The target is an intracellular proteinase inhibitor BsuPI domain-containing protein from Haloprofundus marisrubri.

Target sequence: MCTSVAGCTSFGDSRTTTGQSARVTIVLENPSDTEQRYEIEVVWGEGNRSQFSGVLQPAASDVEMLATTGTAPESATFFVGAANSGQSGTWNPTDCPDYRVDAVIENGNPSFETTCQV

Starting minibinder: MKRYSFKITVKYKYKGEDKINTKRYAFVADYDDEKKEHLNEMLKKLYEKIQKLFKKEELEVVQIRIKAKISKNN

In silico complex, binder last:
Amino acid sequence: MCTSVAGCTSFGDSRTTTGQSARVTIVLENPSDTEQRYEIEVVWGEGNRSQFSGVLQPAASDVEMLATTGTAPESATFFVGAANSGQSGTWNPTDCPDYRVDAVIENGNPSFETTCQV
Amino acid sequence: MKRYSFKITVKYKYKGEDKINTKRYAFVADYDDEKKEHLNEMLKKLYEKIQKLFKKEELEVVQIRIKAKISKNN
């Protein structure tokens, strides 16, 4: 018995808009005794681009967590740059909605390990 | 135990506009640095709180950024 409201929609017609958001946690470490400048870029699919930079003091760590809303894209790219070089990687936020990058910056060069935290 | 300085940046826009707006928050908290899962859980909770704060029909959140800077006591 569908009563007064004509907008009664079956479950088959209801859109579930609870797309899983995606996030990436980038841990930056400077184990050396000199300042290390860095830059980070994250591109979510074709649209959302985040770009920021900073300075890691000697023996310091910074943690950056970026997230986007809505449906996680099927591709994302991260870039970590320092004075002498940069490196990038790609992941699938749909397969890994909680991605982690552990970056170490030494002598102006980044190195990293990645982990899916799901 | 380490002291974390958190800075949160939310980029959002009003529906019908292309301009990206920015809102920032900052706070300090103490954490046990031996528990990686604890920091990750804190970041997740902060993210969820920010999503709730910005969940309005006239707004579209584009990005949530949480930066944690670790202070070292010598």

All structures and changes in binding described here are computed predictions, not measurements.

The first mutant carries I64L and R65V, both in the binder's third strand. In the starting design, which serves as the template, I64 pairs backbone to backbone with target A67, while R65 lies against target F52 and L66 and forms a salt bridge with target E64. The mutant scores below the template. It has no reliably modelled position on the target, so its contacts cannot be read. Valine lacks arginine's reach and charge, which may matter, but either substitution could be responsible.

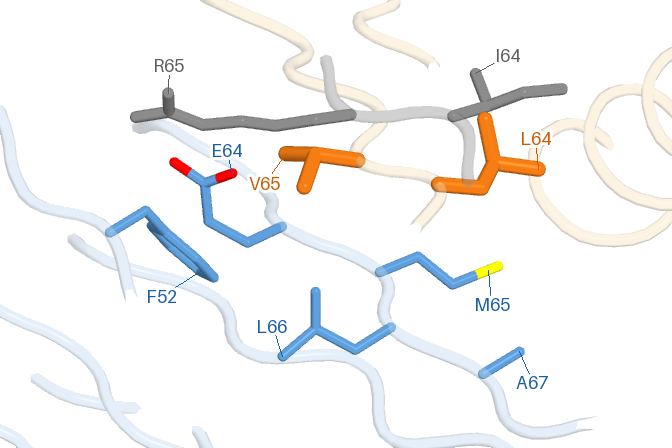
Binder I64L and R65V near target F52, E64, M65, L66 and A67, with old side chains in gray, new ones in orange and target residues in blue. These views use one predicted model apiece and draw its polar contacts as dashes; the text follows the consensus of the predictions, so the two can differ.

Q63M and A68I sit in the same strand. Q63 hydrogen-bonds to target S50, and A68 makes only a backbone pairing with target V63. By the score this mutant is far superior, and it becomes the template. I68 keeps the pairing and adds side-chain packing on target V63, whereas M63 merely grazes target A67 and T69. Binder K44 stops packing on target R23, and binder K67 loses its salt bridge to target D62. Isoleucine suits a strand and can cover a hydrophobic neighbor that alanine leaves exposed, making it the likelier source of the gain.

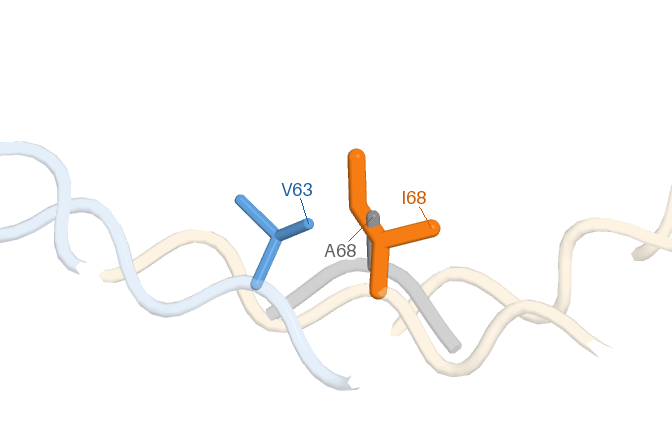
Binder A68I beside target V63.

Next come I64V and R65K, at the residue paired with target A67 and the arginine that touches target F52, L66 and E64. The mutant scores below the template and is set aside. V64 preserves the backbone pairing and K65 still rests on target F52 and L66, but the salt bridge to target E64 is gone. Positive charge alone may not be enough here, since lysine is shorter and offers fewer hydrogen-bonding directions than arginine.

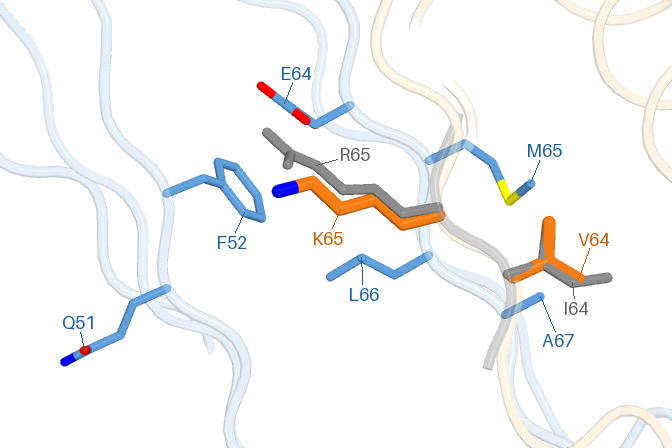
Binder I64V and R65K with target Q51, F52, E64, M65, L66 and A67.

Another mutant combines I64V with M63Q, which restores the starting glutamine. In the template, I64 pairs with target A67 and M63 only brushes target A67 and T69. This one scores above the template and replaces it. Q63 now packs on target L66, V64 keeps the pairing, and binder V62 gains a backbone hydrogen bond with target T69, extending the paired stretch. The gain cannot be divided between the substitutions. It does show that methionine is dispensable, and it points to R65K as the trouble in the previous mutant.

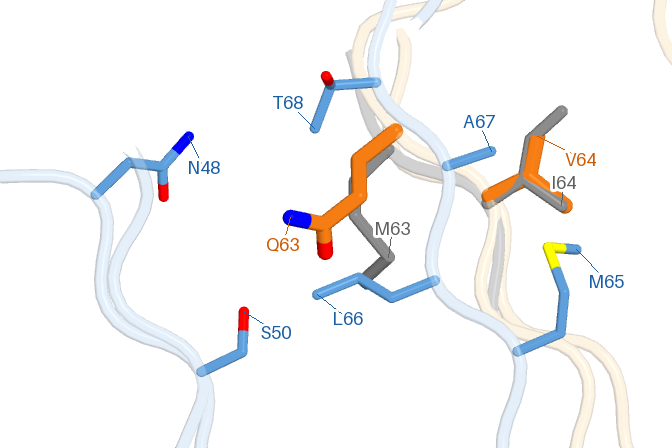
Binder M63Q and I64V with target N48, S50, M65, L66, A67 and T68.

N40K and L43A change the binder's first helix. N40 hydrogen-bonds to target R100 and Q117 and rests against the latter, while L43 packs on target M65. The result is far inferior by the score. The model cannot place this binder with confidence, so there are no contacts to interpret. One plausible cause is that alanine removes much of the helix's hydrophobic hold on the target.

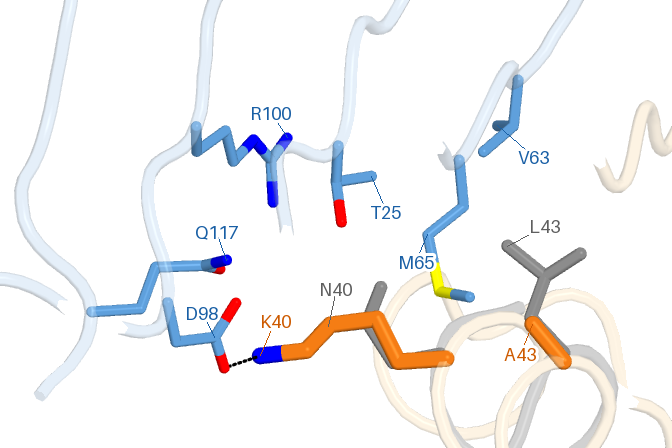
Binder N40K and L43A near target T25, V63, M65, D98, R100 and Q117.

Toward the end of the third strand, K69N is paired with I70W. K69 forms a salt bridge with target D62 and a hydrogen bond to the backbone of target V55; I70 pairs with target S61 and packs against it. The mutant scores far below the template. N69 hydrogen-bonds to target D62 and the backbone of target S61, but has no charge to offer. W70 keeps the pairing and spreads onto target V63, while binder I68 loses its packing there. Binder K67 switches its salt bridge from target E64 to D62. The bulky ring may be displacing a better-fitting contact, and the missing charge may add to the cost.

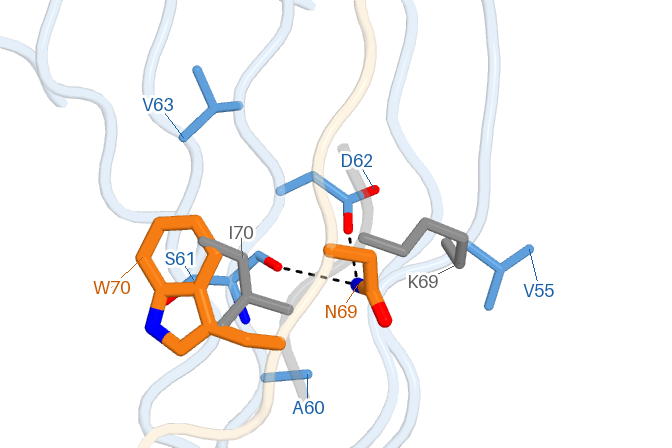
Binder K69N and I70W with target V55, A60, S61, D62 and V63.

K69D and I70L alter the same two residues, the lysine that reaches target D62 and V55 and the isoleucine paired with target S61. By the score, the template is superior. The binder shifts, leaving D69 only skimming target A60 and L70 with no lasting contact. Aspartate would be expected to repel target D62, and leucine favors strands less than isoleucine does, so either could loosen this end. New helix contacts with target R23, V63 and M65 apparently do not compensate.

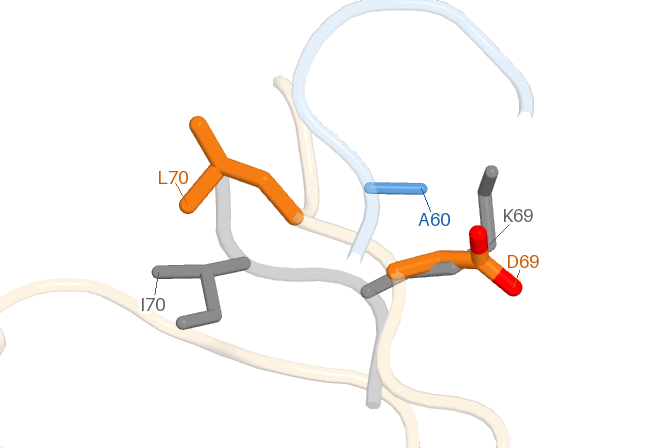
Binder K69D and I70L near target A60, with the template overlaid on the mutant's pose.

In the helix, N40K is now combined with K44L. N40 hydrogen-bonds to target R100 and Q117, and K44 sits close to the like charge of target R23. This mutant scores above the template, and both substitutions are carried forward. K40 packs on target Q117 and reaches the backbone of target V118, while L44 makes only glancing contact with target R23. Relief of charge repulsion and the new hydrogen bond could both contribute. Since lysine is tolerated at position 40, L43A looks the more likely cause of the earlier loss with N40K.

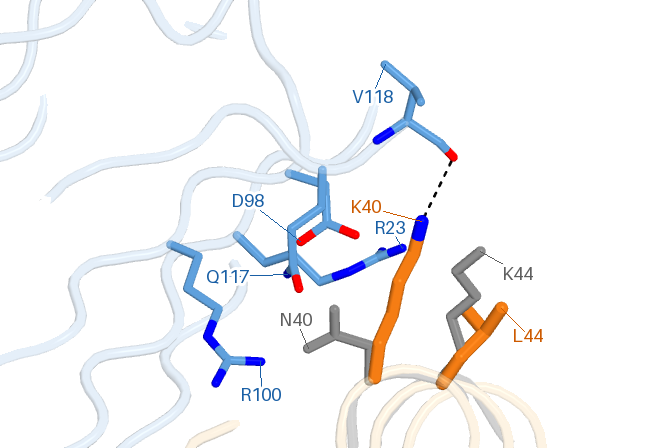
Binder N40K and K44L with target R23, D98, R100, Q117 and V118.

K67S and I68A shorten two adjacent strand residues. K67 packs on target E64 and forms a salt bridge with it, and I68 both pairs with and packs on target V63. The score puts the mutant far below the template. S67 manages a hydrogen bond to target E64, and A68 retains only the backbone pairing. The binder shifts, and its K40 leaves target V118 and comes near the positive target R100. Backbone bonds alone seem unable to hold the strand in position once a charge pair and a hydrophobic contact are removed.

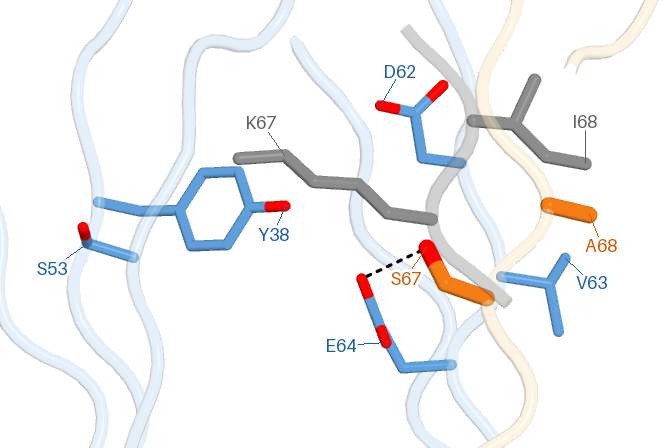
Binder K67S and I68A with target Y38, S53, D62, V63 and E64.

L39S and L43A replace helix leucines that rest on target V63 and M65, respectively. This mutant is far inferior to the template by the score. A43 still touches target M65, but S39 hardly reaches target V63. Binder I68 also loses its packing on that valine, and binder K36 and K40 lose their hydrogen bonds to target S61 and V118. The leucines probably form one hydrophobic cluster with I68, which small or polar side chains cannot fill out.

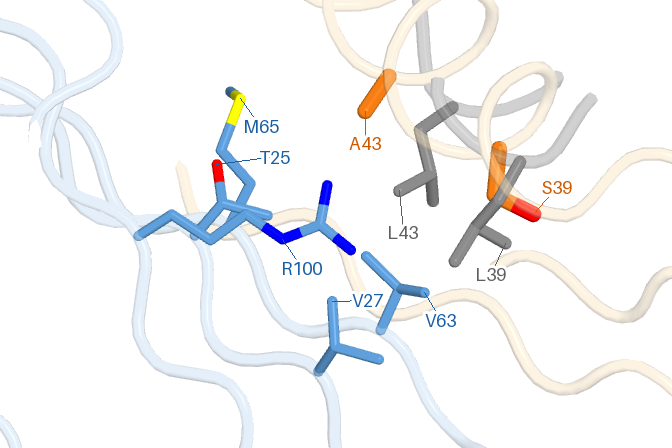
Binder L39S and L43A with target T25, V27, V63, M65 and R100.

The following mutant has E37S and I68A. E37, in the helix, has no persistent contact with the target, while I68 pairs with and packs on target V63. It scores far below the template. S37 makes no steady contact either, and A68 keeps just the backbone bond. The binder shifts, and its I66 comes off target M65. Because position 37 is outside the template's interface, this is the clearest sign that the isoleucine at 68 matters, though an indirect effect of E37S remains possible.

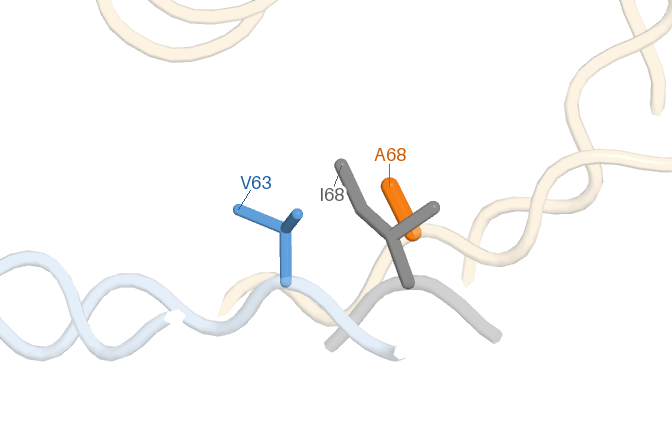
Binder I68A beside target V63.

L43A and I68A together trim the helix residue on target M65 and the strand residue on target V63. By the score, the pair is far inferior. The binder adopts a different pose, in which A43 grazes target V63 and A68 makes a backbone hydrogen bond to target D62 in place of its usual partner. These large hydrophobic side chains may therefore help set where the strand lines up.

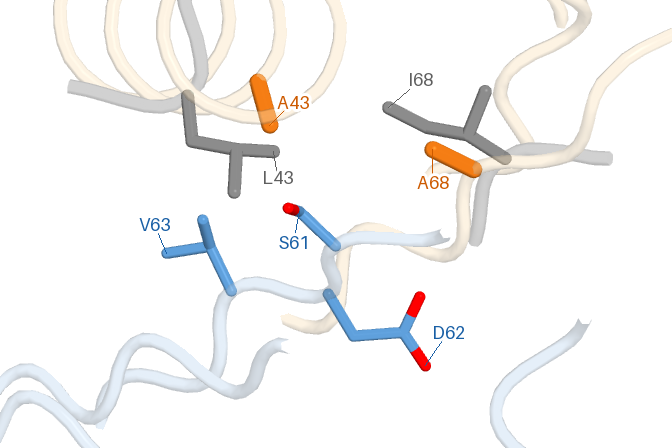
Binder L43A and I68A near target S61, D62 and V63, with the template overlaid on the mutant's pose.

L39K and Q51M both lie in the helix, where L39 packs on target V63 and Q51 has only marginal contact with target T69. The template scores far above this mutant. Neither new residue holds a contact with the target. Binder K36 loses its links to target E29 and S61, and binder K40 comes off target Q117 and nears R100. A lysine at 39 is probably a poor match for a hydrophobic spot close to the positive target R100, although Q51M is not tested alone.

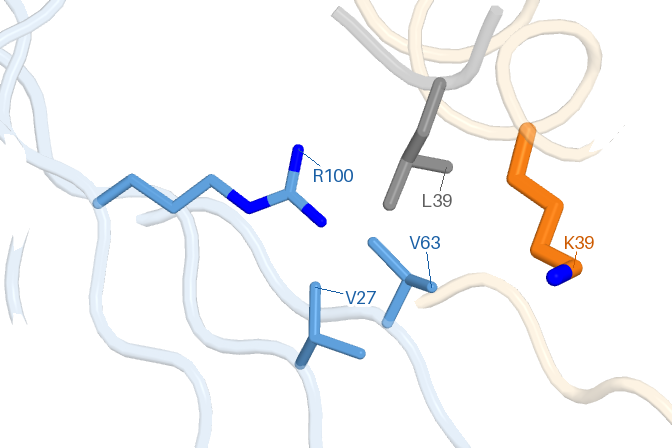
Binder L39K near target V27, V63 and R100.

V61Q and R65Y change the third strand. The backbone of V61 hydrogen-bonds to target T69, and R65 spans target F52, L66 and E64. The mutant ends up scoring far below the template. Q61 just brushes target T69. Y65 packs on all three of arginine's partners and hydrogen-bonds to target E64, but cannot form a salt bridge, and binder K36 and K40 lose polar contacts in the helix. As with valine and lysine, the missing salt bridge at 65 is a plausible cost, perhaps compounded by fraying at 61.

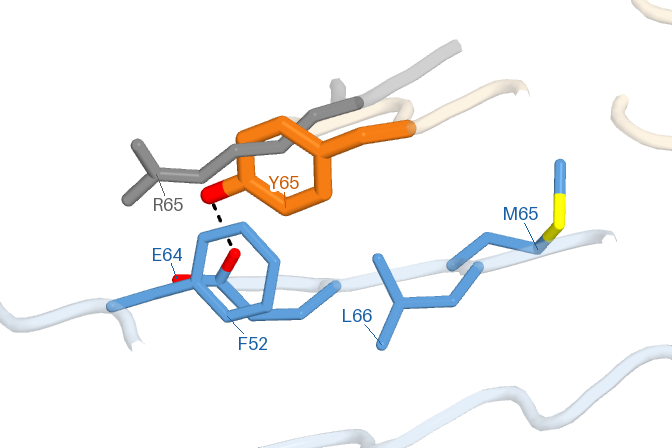
Binder R65Y with target F52, E64, M65 and L66.

K36H and V64L affect helix and strand, respectively. K36 forms a salt bridge with target E29 and a hydrogen bond with target S61, and V64 pairs with target A67. This mutant is inferior by the score. H36 makes neither of lysine's bonds and only skims target R100. L64 keeps the pairing and adds packing on target M65, but binder V62 loses its pairing with target T69. The shorter, mostly neutral histidine and the loss of a beta-branched strand residue could each explain the drop.

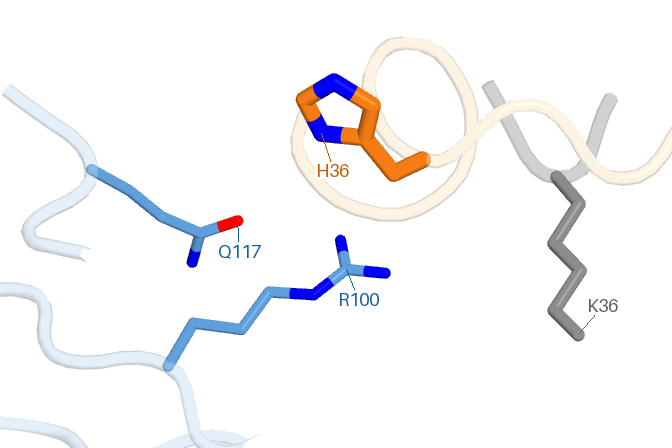
Binder K36H near target R100 and Q117, with the template overlaid on the mutant's pose.

L43V and L44P are neighbors in the helix, where L43 packs on target M65 and L44 lightly touches target R23. The mutant scores far below the template. V43 still meets target M65 and P44 packs on target R23, yet binder K36 loses target S61 and binder K40 loses target Q117 and V118. Proline interrupts a helix's backbone hydrogen bonds and valine is a weak helix former, so distortion of the helix is a likely cause.

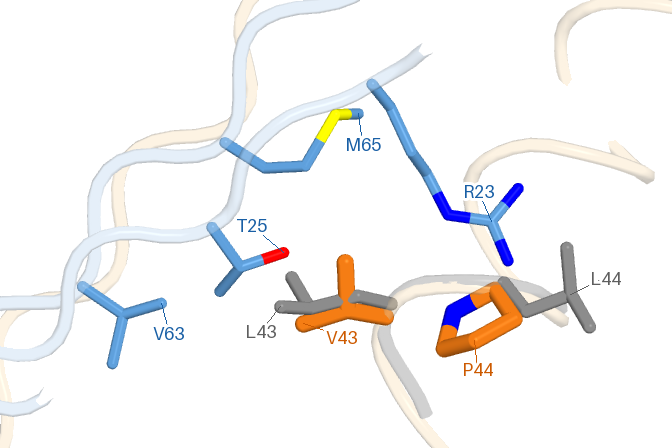
Binder L43V and L44P with target R23, T25, V63 and M65.

The best design overall carries N40K, K44L, I64V and A68I. It scores far above the starting design, and its interface is predicted with confidence.

Final minibinder: MKRYSFKITVKYKYKGEDKINTKRYAFVADYDDEKKEHLKEMLLKLYEKIQKLFKKEELEVVQVRIKIKISKNN

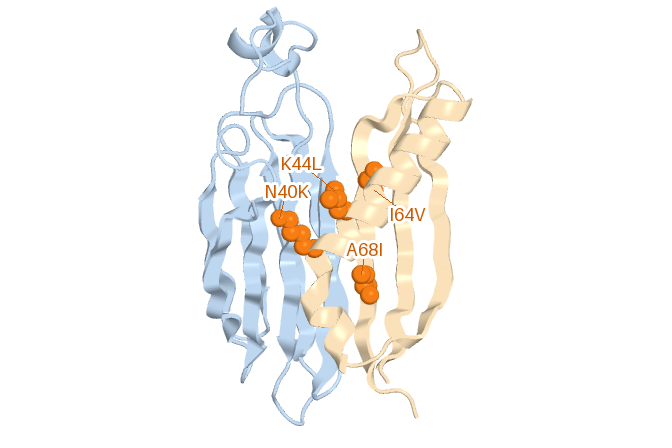
The whole final complex, with the target in pale blue, the binder in pale orange and the side chains that differ from the start as orange spheres.

For this target, the predictions favor a binder strand that pairs with target S61, V63, M65, A67 and T69, through binder positions 70, 68, 66, 64 and 62. Beta-branched side chains suit these positions, above all an isoleucine at 68 to cover target V63. On the strand's other face, they favor long, positive residues: binder R65 and K67 for target E64, and binder K69 for target D62. The arginine also packs on target F52 and L66, and binder Q63 joins it on the latter.

In the helix, the favored design has leucines at 39 and 43 over target V63 and M65, and Y47 on target A67. Binder K36 reaches target E29, binder K40 reaches target Q117 and V118, and position 44 is uncharged beside target R23. The predictions disfavor small or polar residues at binder positions 39, 43 and 68, loss of the strand's salt bridges, an acid at 69, tryptophan at 70 and proline in the helix. Every substitution was tried as part of a pair, so each individual preference is an inference.